# Designing a minibinder against a Rhizophagus SAM domain

A lone tryptophan sits at one end of this site, on a surface of helices and loops where lysines and glutamates mix with small hydrophobic side chains. The target is a SAM domain-containing protein from Rhizophagus, and the binder is an 89-residue helical miniprotein.

Target sequence: MSTTSTTPVNPIVIQMPYPYSPSPSNTSIHPTSIHPILSPTTNHELPSVTEFFLNLNQKYNCNNVYSKFENAFLEEEIMVNAIKDLTDEQMIKLGIVKIGWQKNIRQAAQRY

Starting binder: HNESEEERRRRERREEILDRLMRNLRQMLRYAEEETMTRAIRREIFEAIDAISSLAEELEEIGDPEAREYARLLKNGDIEEMLRAVEAA

Folding the sequences together gives this model.
Amino acid sequence: MSTTSTTPVNPIVIQMPYPYSPSPSNTSIHPTSIHPILSPTTNHELPSVTEFFLNLNQKYNCNNVYSKFENAFLEEEIMVNAIKDLTDEQMIKLGIVKIGWQKNIRQAAQRY
Amino acid sequence: HNESEEERRRRERREEILDRLMRNLRQMLRYAEEETMTRAIRREIFEAIDAISSLAEELEEIGDPEAREYARLLKNGDIEEMLRAVEAA
């Protein structure tokens, strides 16, 4: 068969930061409205625990329900990428005692 | 006879265990409704979890069918469902 030993060599093409278009493009995304917490994050960059729970409040249109767990996660030093691995019992110990909260939090954390 | 002395002892012990279980479950839900999960509140929740685990073991030692059903509900981790079941009984 194929021993396609893909040589995942350094892809030469991308290693050089090619000059972006030099025209400082007319984009004026100079956001006066830098919302302190609404920066979108990629999957490579983890949102802070604060951003994660605030996004949950917004997603479910609820008033500060999910942000109340923020301090517990900060004190236990649990980062967002570890949330998917928490057991139900561990979530309850963090105060997340309702199964709907546990499911919504775990679902939102899957991509990280 | 409607119930042997041994059956009565099992029922009374189960009822006592369920009563203590209900108090711990209610306390967990009450603390979790606080606006912030402080370390002190989480410590109380953790202590309630330990008490619930110990009570669940006592419930399984009784071994009757009703006790098994409550233990199964606790395994699901649905604290609100367990509390509703105990309160309806």

All structures and outcomes here are computed, and none has been tested experimentally.

At the start, binder Arg42 in helix 2 forms salt bridges with target Glu75 and Glu76. Binder Met37, in the preceding loop, rests against target Lys68, Phe69 and Gly95, while binder Glu80 in helix 4 pairs with target Lys98. Each step makes replacements in the best design so far, called the parent.

## Step 1: E33Q+R42M+I79R

With E33Q+R42M+I79R applied, binding is predicted to be reduced. The variant has no reliable docked position. Binder Glu33 and Ile79 only graze the target, whereas Arg42 pairs with its glutamates and lies against its Ala72 and Leu94. Methionine cannot form salt bridges, making R42M the likeliest, though unproven, cause.

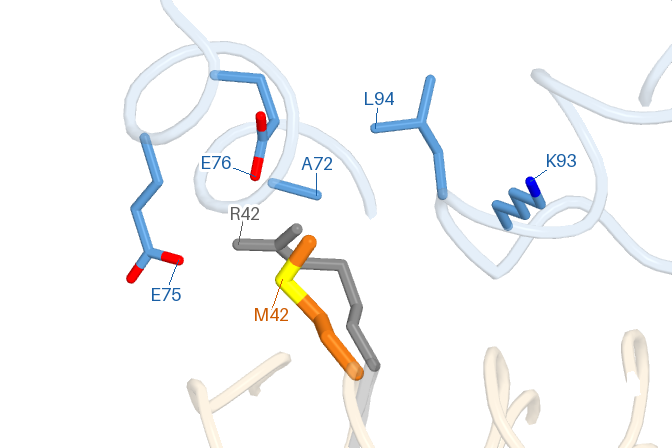
R42M near target Glu75, Glu76 and Leu94, with the variant overlaid on the parent's pose (old side chain gray, new orange, target residues blue). The close-ups each come from a single predicted structure, whose polar contacts are dashed; only those that persist from model to model count as bonds in the text.

## Step 2: E34A

After E34A, the binder is expected to match the parent in affinity. This loop position skims target Lys68 as either glutamate or alanine, so its charge seems to contribute little. The parent stays.

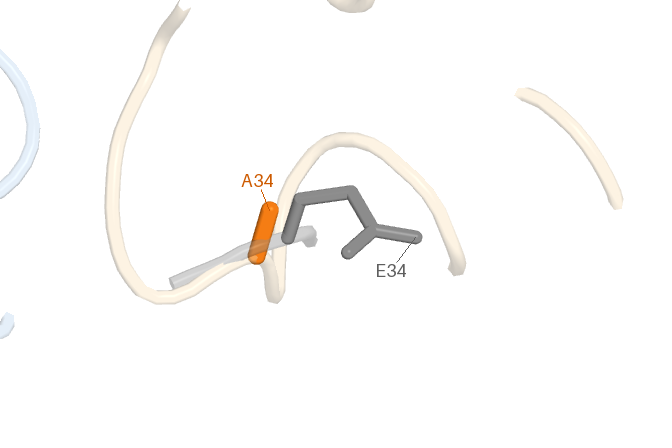
E34A, with no target residue close enough to draw.

## Step 3: A32G+R39I+I49V

Here the change is A32G+R39I+I49V, and predicted binding is enhanced. Binder Gly32 in helix 1 keeps alanine's backbone hydrogen bond to target Lys68. In helix 2, Ile39 settles against target Glu75, which arginine hardly reached, and Val49 shifts from target Ile92 toward Glu89 while staying on Lys93.

Binder Glu34 gains a backbone hydrogen bond to target Lys68, and Arg42 bonds to the target's Lys93 backbone. Binder Met37 loses its backbone bond and its contact with target Phe69. Smaller side chains may allow a closer fit, but no single replacement can be credited. This becomes the parent.

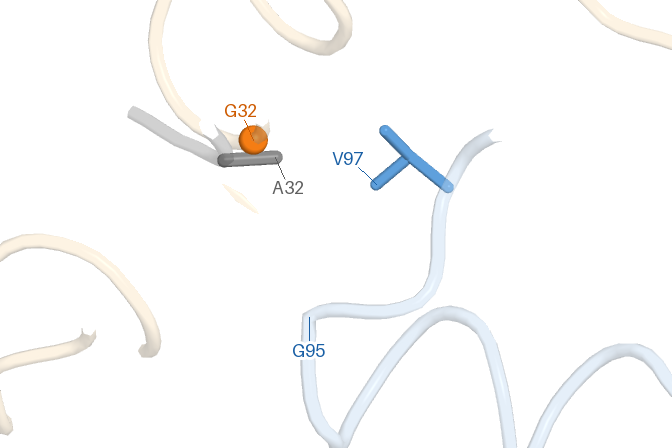
A32G beside target Gly95 and Val97.

## Step 4: E34D+D50L

E34D+D50L is probably a far worse binder, by prediction. No dependable complex emerges. Binder Glu34 was bonding through its backbone, which aspartate could also do. Leucine at 50 removes a negative charge near target Lys93, but that contact was marginal, so the size of the loss is unexplained.

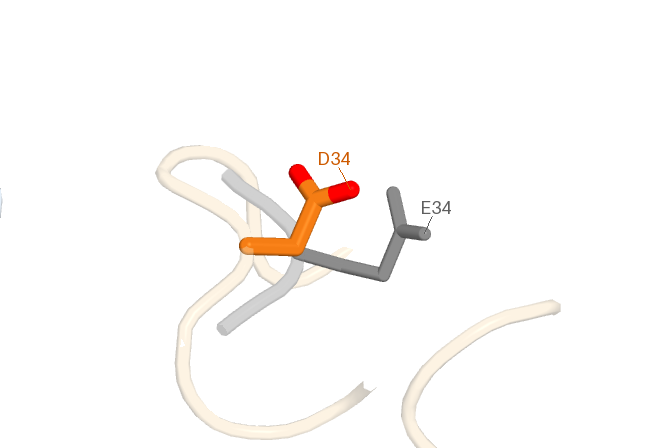
E34D, with no target residue within drawing range.

## Step 5: L29Y+E33Q+I79S

The thing to know about L29Y+E33Q+I79S is that it weakens the predicted interaction. Binder Tyr29 sits more firmly on target Val97 than leucine did, but Gln33 gives up a salt bridge to target Lys98. The small, polar Ser79 loses most of isoleucine's contact with target Ile92 and Val97, and binder Asp78 leaves target Ile99. These losses plausibly outweigh the gain.

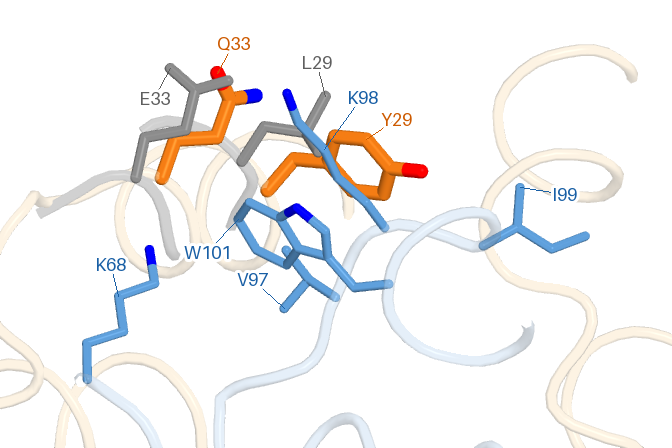
E33Q and L29Y near target Lys68, Val97, Lys98 and Trp101.

## Step 6: M28I

The modeled complex suggests that M28I tightens binding greatly. Both side chains reach from binder helix 1 to target Val97, but the branched, less flexible isoleucine may fit it more snugly. Binder Asp50 also gains a salt bridge to target Lys93, despite approaching the like-charged Glu89. This variant becomes the parent.

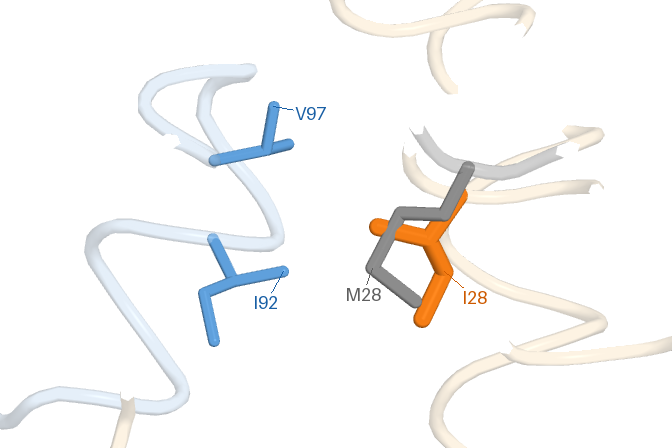
M28I beside target Ile92 and Val97.

## Step 7: E80Q

With E80Q applied, computed binding is sharply reduced. Binder Gln80 loses the salt bridge to target Lys98, instead touching target Asp88 and Ile99 and hydrogen bonding to Gln102. Binder Glu87 takes over Lys98, Leu83 meets target Ile92, and Asp78 leaves target Ile99. Helix 4 appears to shift, and its new contacts do not seem to compensate.

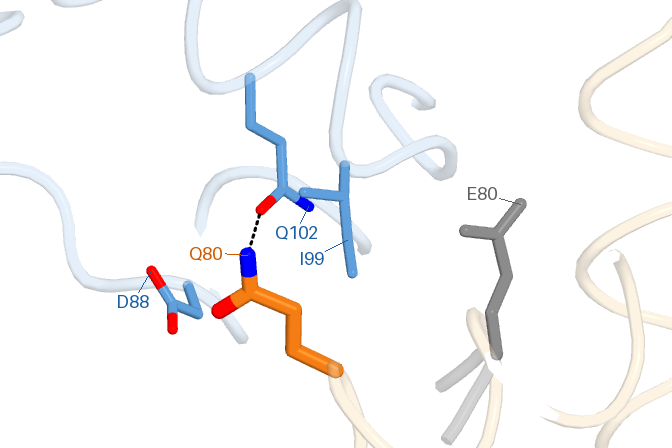
E80Q near target Asp88, Ile99 and Gln102, with the old binder overlaid on the new pose.

## Step 8: R42M+F46Y

After R42M+F46Y, the binder is predicted to lose much of the parent's affinity. Binder Tyr46 lies on target Lys93 just as phenylalanine did. Met42 still touches target Ala72 and Glu76, but loses arginine's salt bridges, its hydrogen bond and its contact with Leu94. Binder Glu80 also releases target Lys98. The missing positive charge at 42 is the main suspect.

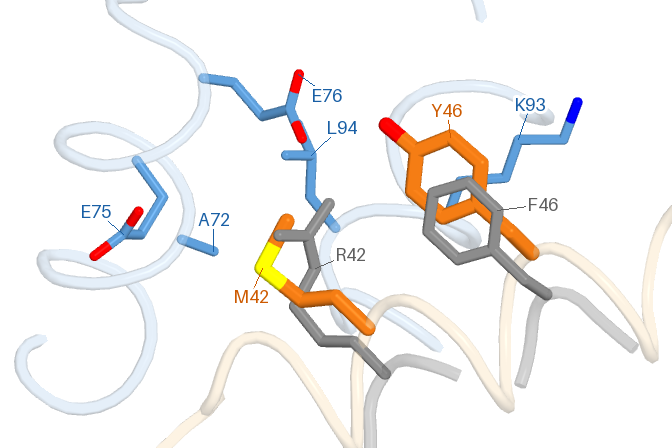
R42M and F46Y among target Ala72, Glu75, Glu76, Lys93 and Leu94.

## Step 9: L29T+R42E

Here L29T+R42E is examined, and predicted binding falls steeply. The binder finds no convincing placement. Its Leu29 only brushed target Val97, while Glu42 would put a negative charge beside target Glu75 and Glu76. Repulsion replacing attraction is the natural reading.

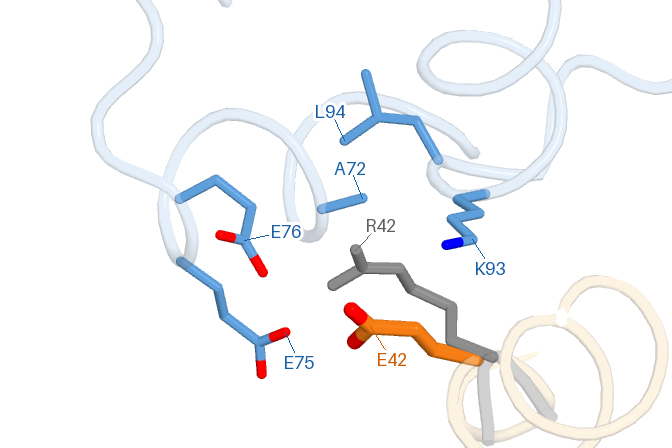
R42E near target Glu75 and Glu76, with the variant overlaid on the parent's pose.

## Step 10: R68P

R68P is probably a worse binder, according to the prediction. Binder position 68, in helix 3, has no lasting target contact before or after. Proline disrupts helical hydrogen bonding, so the effect may travel through the fold. Binder Arg42 loses its bond to the target's Lys93 backbone, although Met37 regains target Phe69.

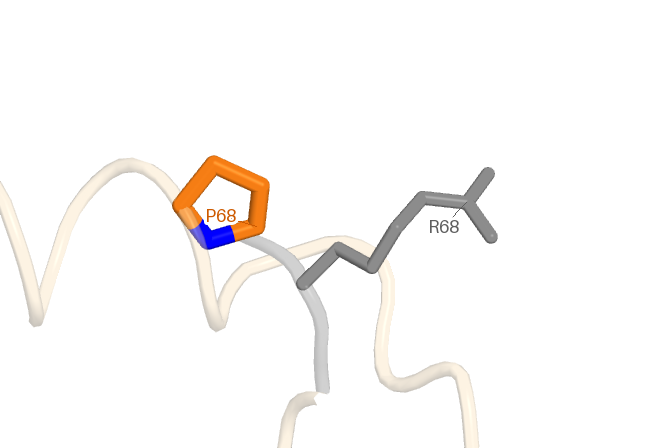
R68P, with the old binder overlaid on the new pose and no target residue near enough to draw.

## Step 11: E35D

The thing to know about E35D is that it leaves the predicted interaction about the same. Either acid in this binder loop only grazes target Lys68. Binder Met37 and Arg42 add contact with target Phe69 and Glu76, respectively. Binder Glu80 loses its salt bridge, suggesting that this bridge alone does not explain step 7. The parent stays.

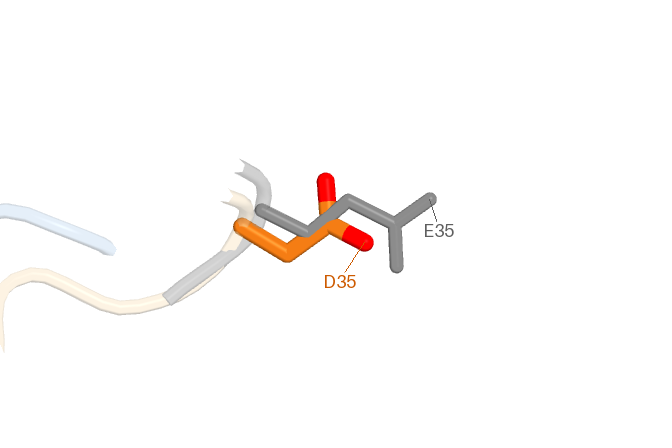
E35D, with no target residue close enough to show.

## Step 12: M37I

The modeled complex suggests that M37I loosens binding. Binder Ile37 keeps target Lys68 and gains Phe69, but no longer reaches Gly95. Binder Arg42 adds contact with target Glu76, and Glu80 loses target Lys98. Methionine's long, unbranched chain may better fit the space beside the glycine.

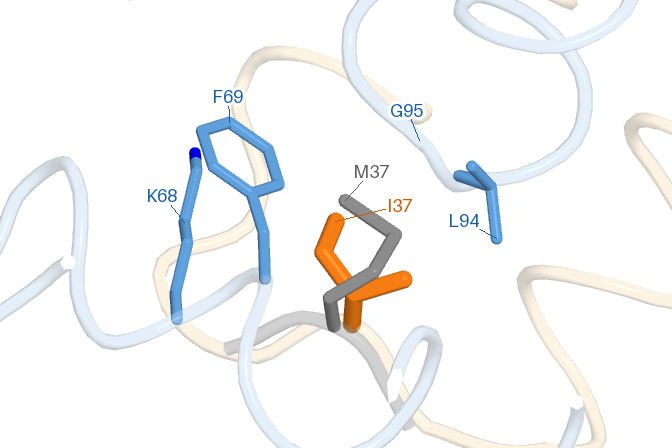
M37I near target Lys68, Phe69 and Gly95, with the old binder overlaid on the new pose.

## Step 13: M37W+I39K

With M37W+I39K applied, binding is expected to be greatly reduced. Binder Trp37 covers target Lys68, Phe69 and Gly95, but Lys39 scarcely meets target Glu75 despite their opposite charges. Binder Arg42 loses its salt bridge to target Glu76 and its bond to the Lys93 backbone, and binder Val49 replaces Ile45 on target Ile92. The bulky ring may displace helix 2, though Lys39 could share responsibility.

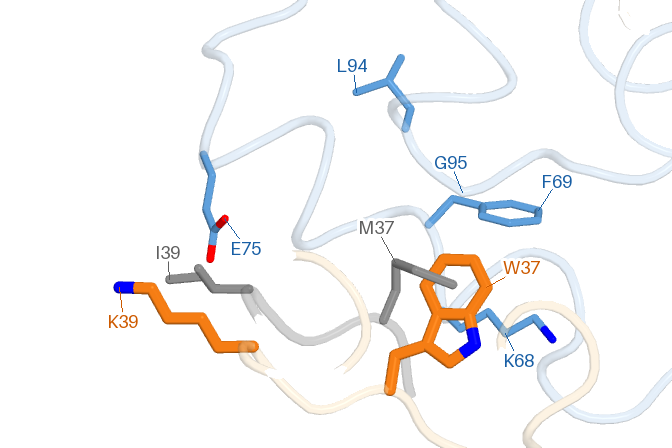
M37W and I39K near target Lys68, Phe69, Glu75 and Gly95.

## Step 14: M37W+I45V+S53Q

After M37W+I45V+S53Q, predicted affinity is far below the parent's. No well-defined complex forms. Tryptophan may again crowd the binder loop, while Val45 shortens a helix 2 side chain that rested on target Ile92. Binder Ser53 was only at the fringe, near target Glu89. Their separate effects are unknown.

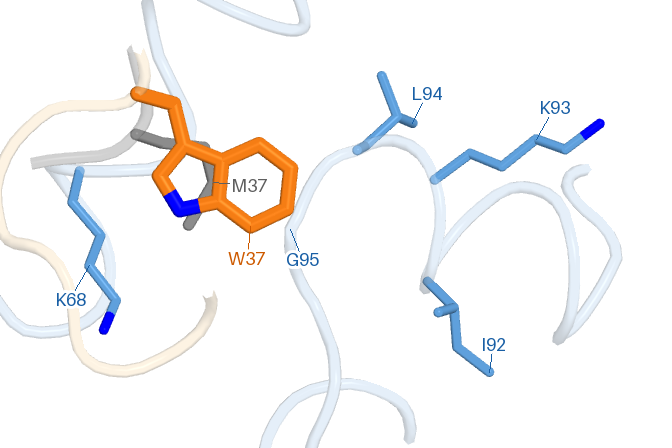
M37W near target Lys68, Leu94 and Gly95.

## Step 15: E35Q+F46E+D50F

Here the change is E35Q+F46E+D50F, and predicted binding is essentially unaffected. Binder Gln35 still skims target Lys68, and Glu46 lies on target Lys93 without needing a ring. Phe50 leaves the interface, removing both the attraction to Lys93 and the repulsion from target Glu89, which may cancel. Binder Met37 recovers its backbone bond and target Phe69, while Arg42 loses its bond to the target backbone. The parent stays.

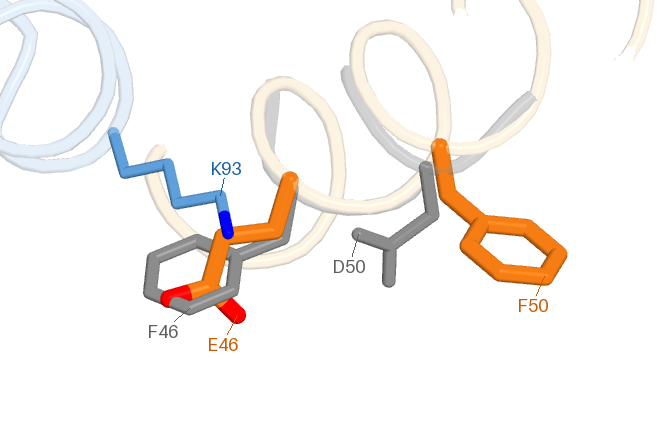
F46E and D50F beside target Lys93.

## Step 16: I28M+R42A

I28M+R42A is probably a much worse binder, as computed. Its docking is uncertain. Binder Met28 reverses the gain of step 6, and Ala42 has neither the reach nor the charge to engage target Glu75 and Glu76. Both likely contribute.

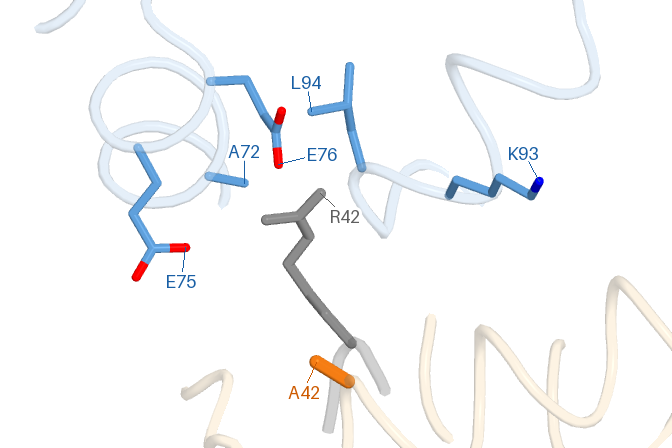
R42A near target Ala72, Glu75 and Glu76, with the variant overlaid on the parent's pose.

## Step 17: F46S+E69V

The thing to know about F46S+E69V is that it strengthens the predicted interaction. Binder Ser46 keeps contact with target Lys93, and binder position 69 in helix 3 remains off the interface. Binder Met37 regains target Phe69, while Arg42 loses its bond to the target backbone. These contacts do not explain the gain, and neither replacement is isolated. Both are carried forward.

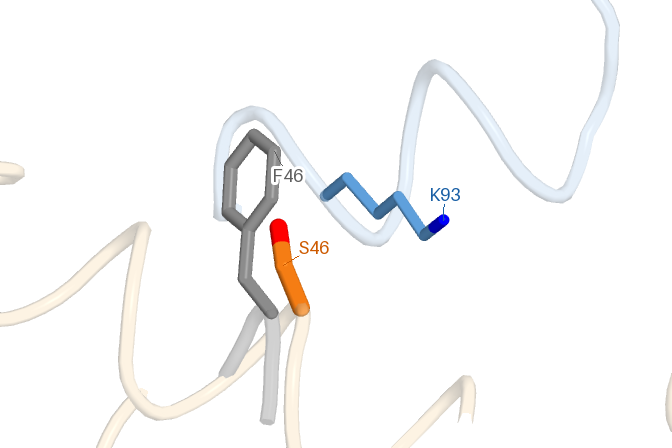
F46S beside target Lys93.

## What this target wants from a binder

The best design carries M28I+A32G+R39I+F46S+I49V+E69V. It has a confidently modeled interface and is predicted to bind far better than the start.

Final binder: HNESEEERRRRERREEILDRLMRNLRQILRYGEEETMTIAIRREISEAVDAISSLAEELEEIGDPEARVYARLLKNGDIEEMLRAVEAA

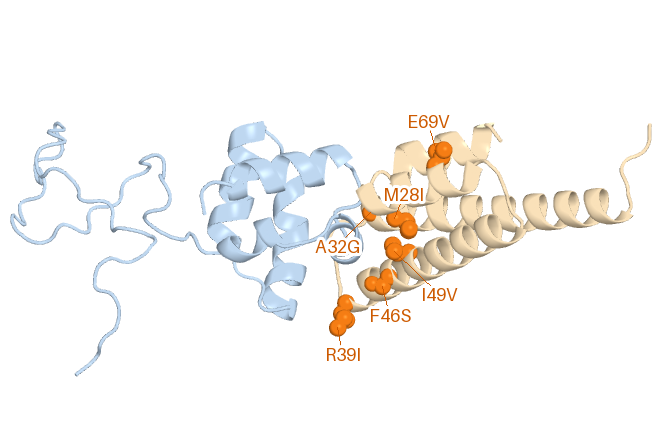
The final complex, with the target pale blue, the binder pale orange and side chains that differ from the start as orange spheres.

The predictions favor arginine at binder position 42, with its charge between target Glu75 and Glu76 and its stem against Ala72 and Leu94. Every variant lacking it fares worse, although each carries other replacements too.

They also favor moderately sized hydrophobic side chains: binder Ile28 on target Val97, Met37 beside target Gly95, and probably Ile45 and Ile79 on target Ile92. Backbone hydrogen bonds from binder Gly32, Glu34 and Met37 hold target Lys68. Glutamate is preferred to glutamine at binder position 80, even though its salt bridge comes and goes. Binder positions 35 and 46 appear tolerant, and target Lys93 needs no aromatic partner.

The predictions argue against a neutral or acidic residue at binder position 42, branching or great bulk at 37, and proline within helix 3.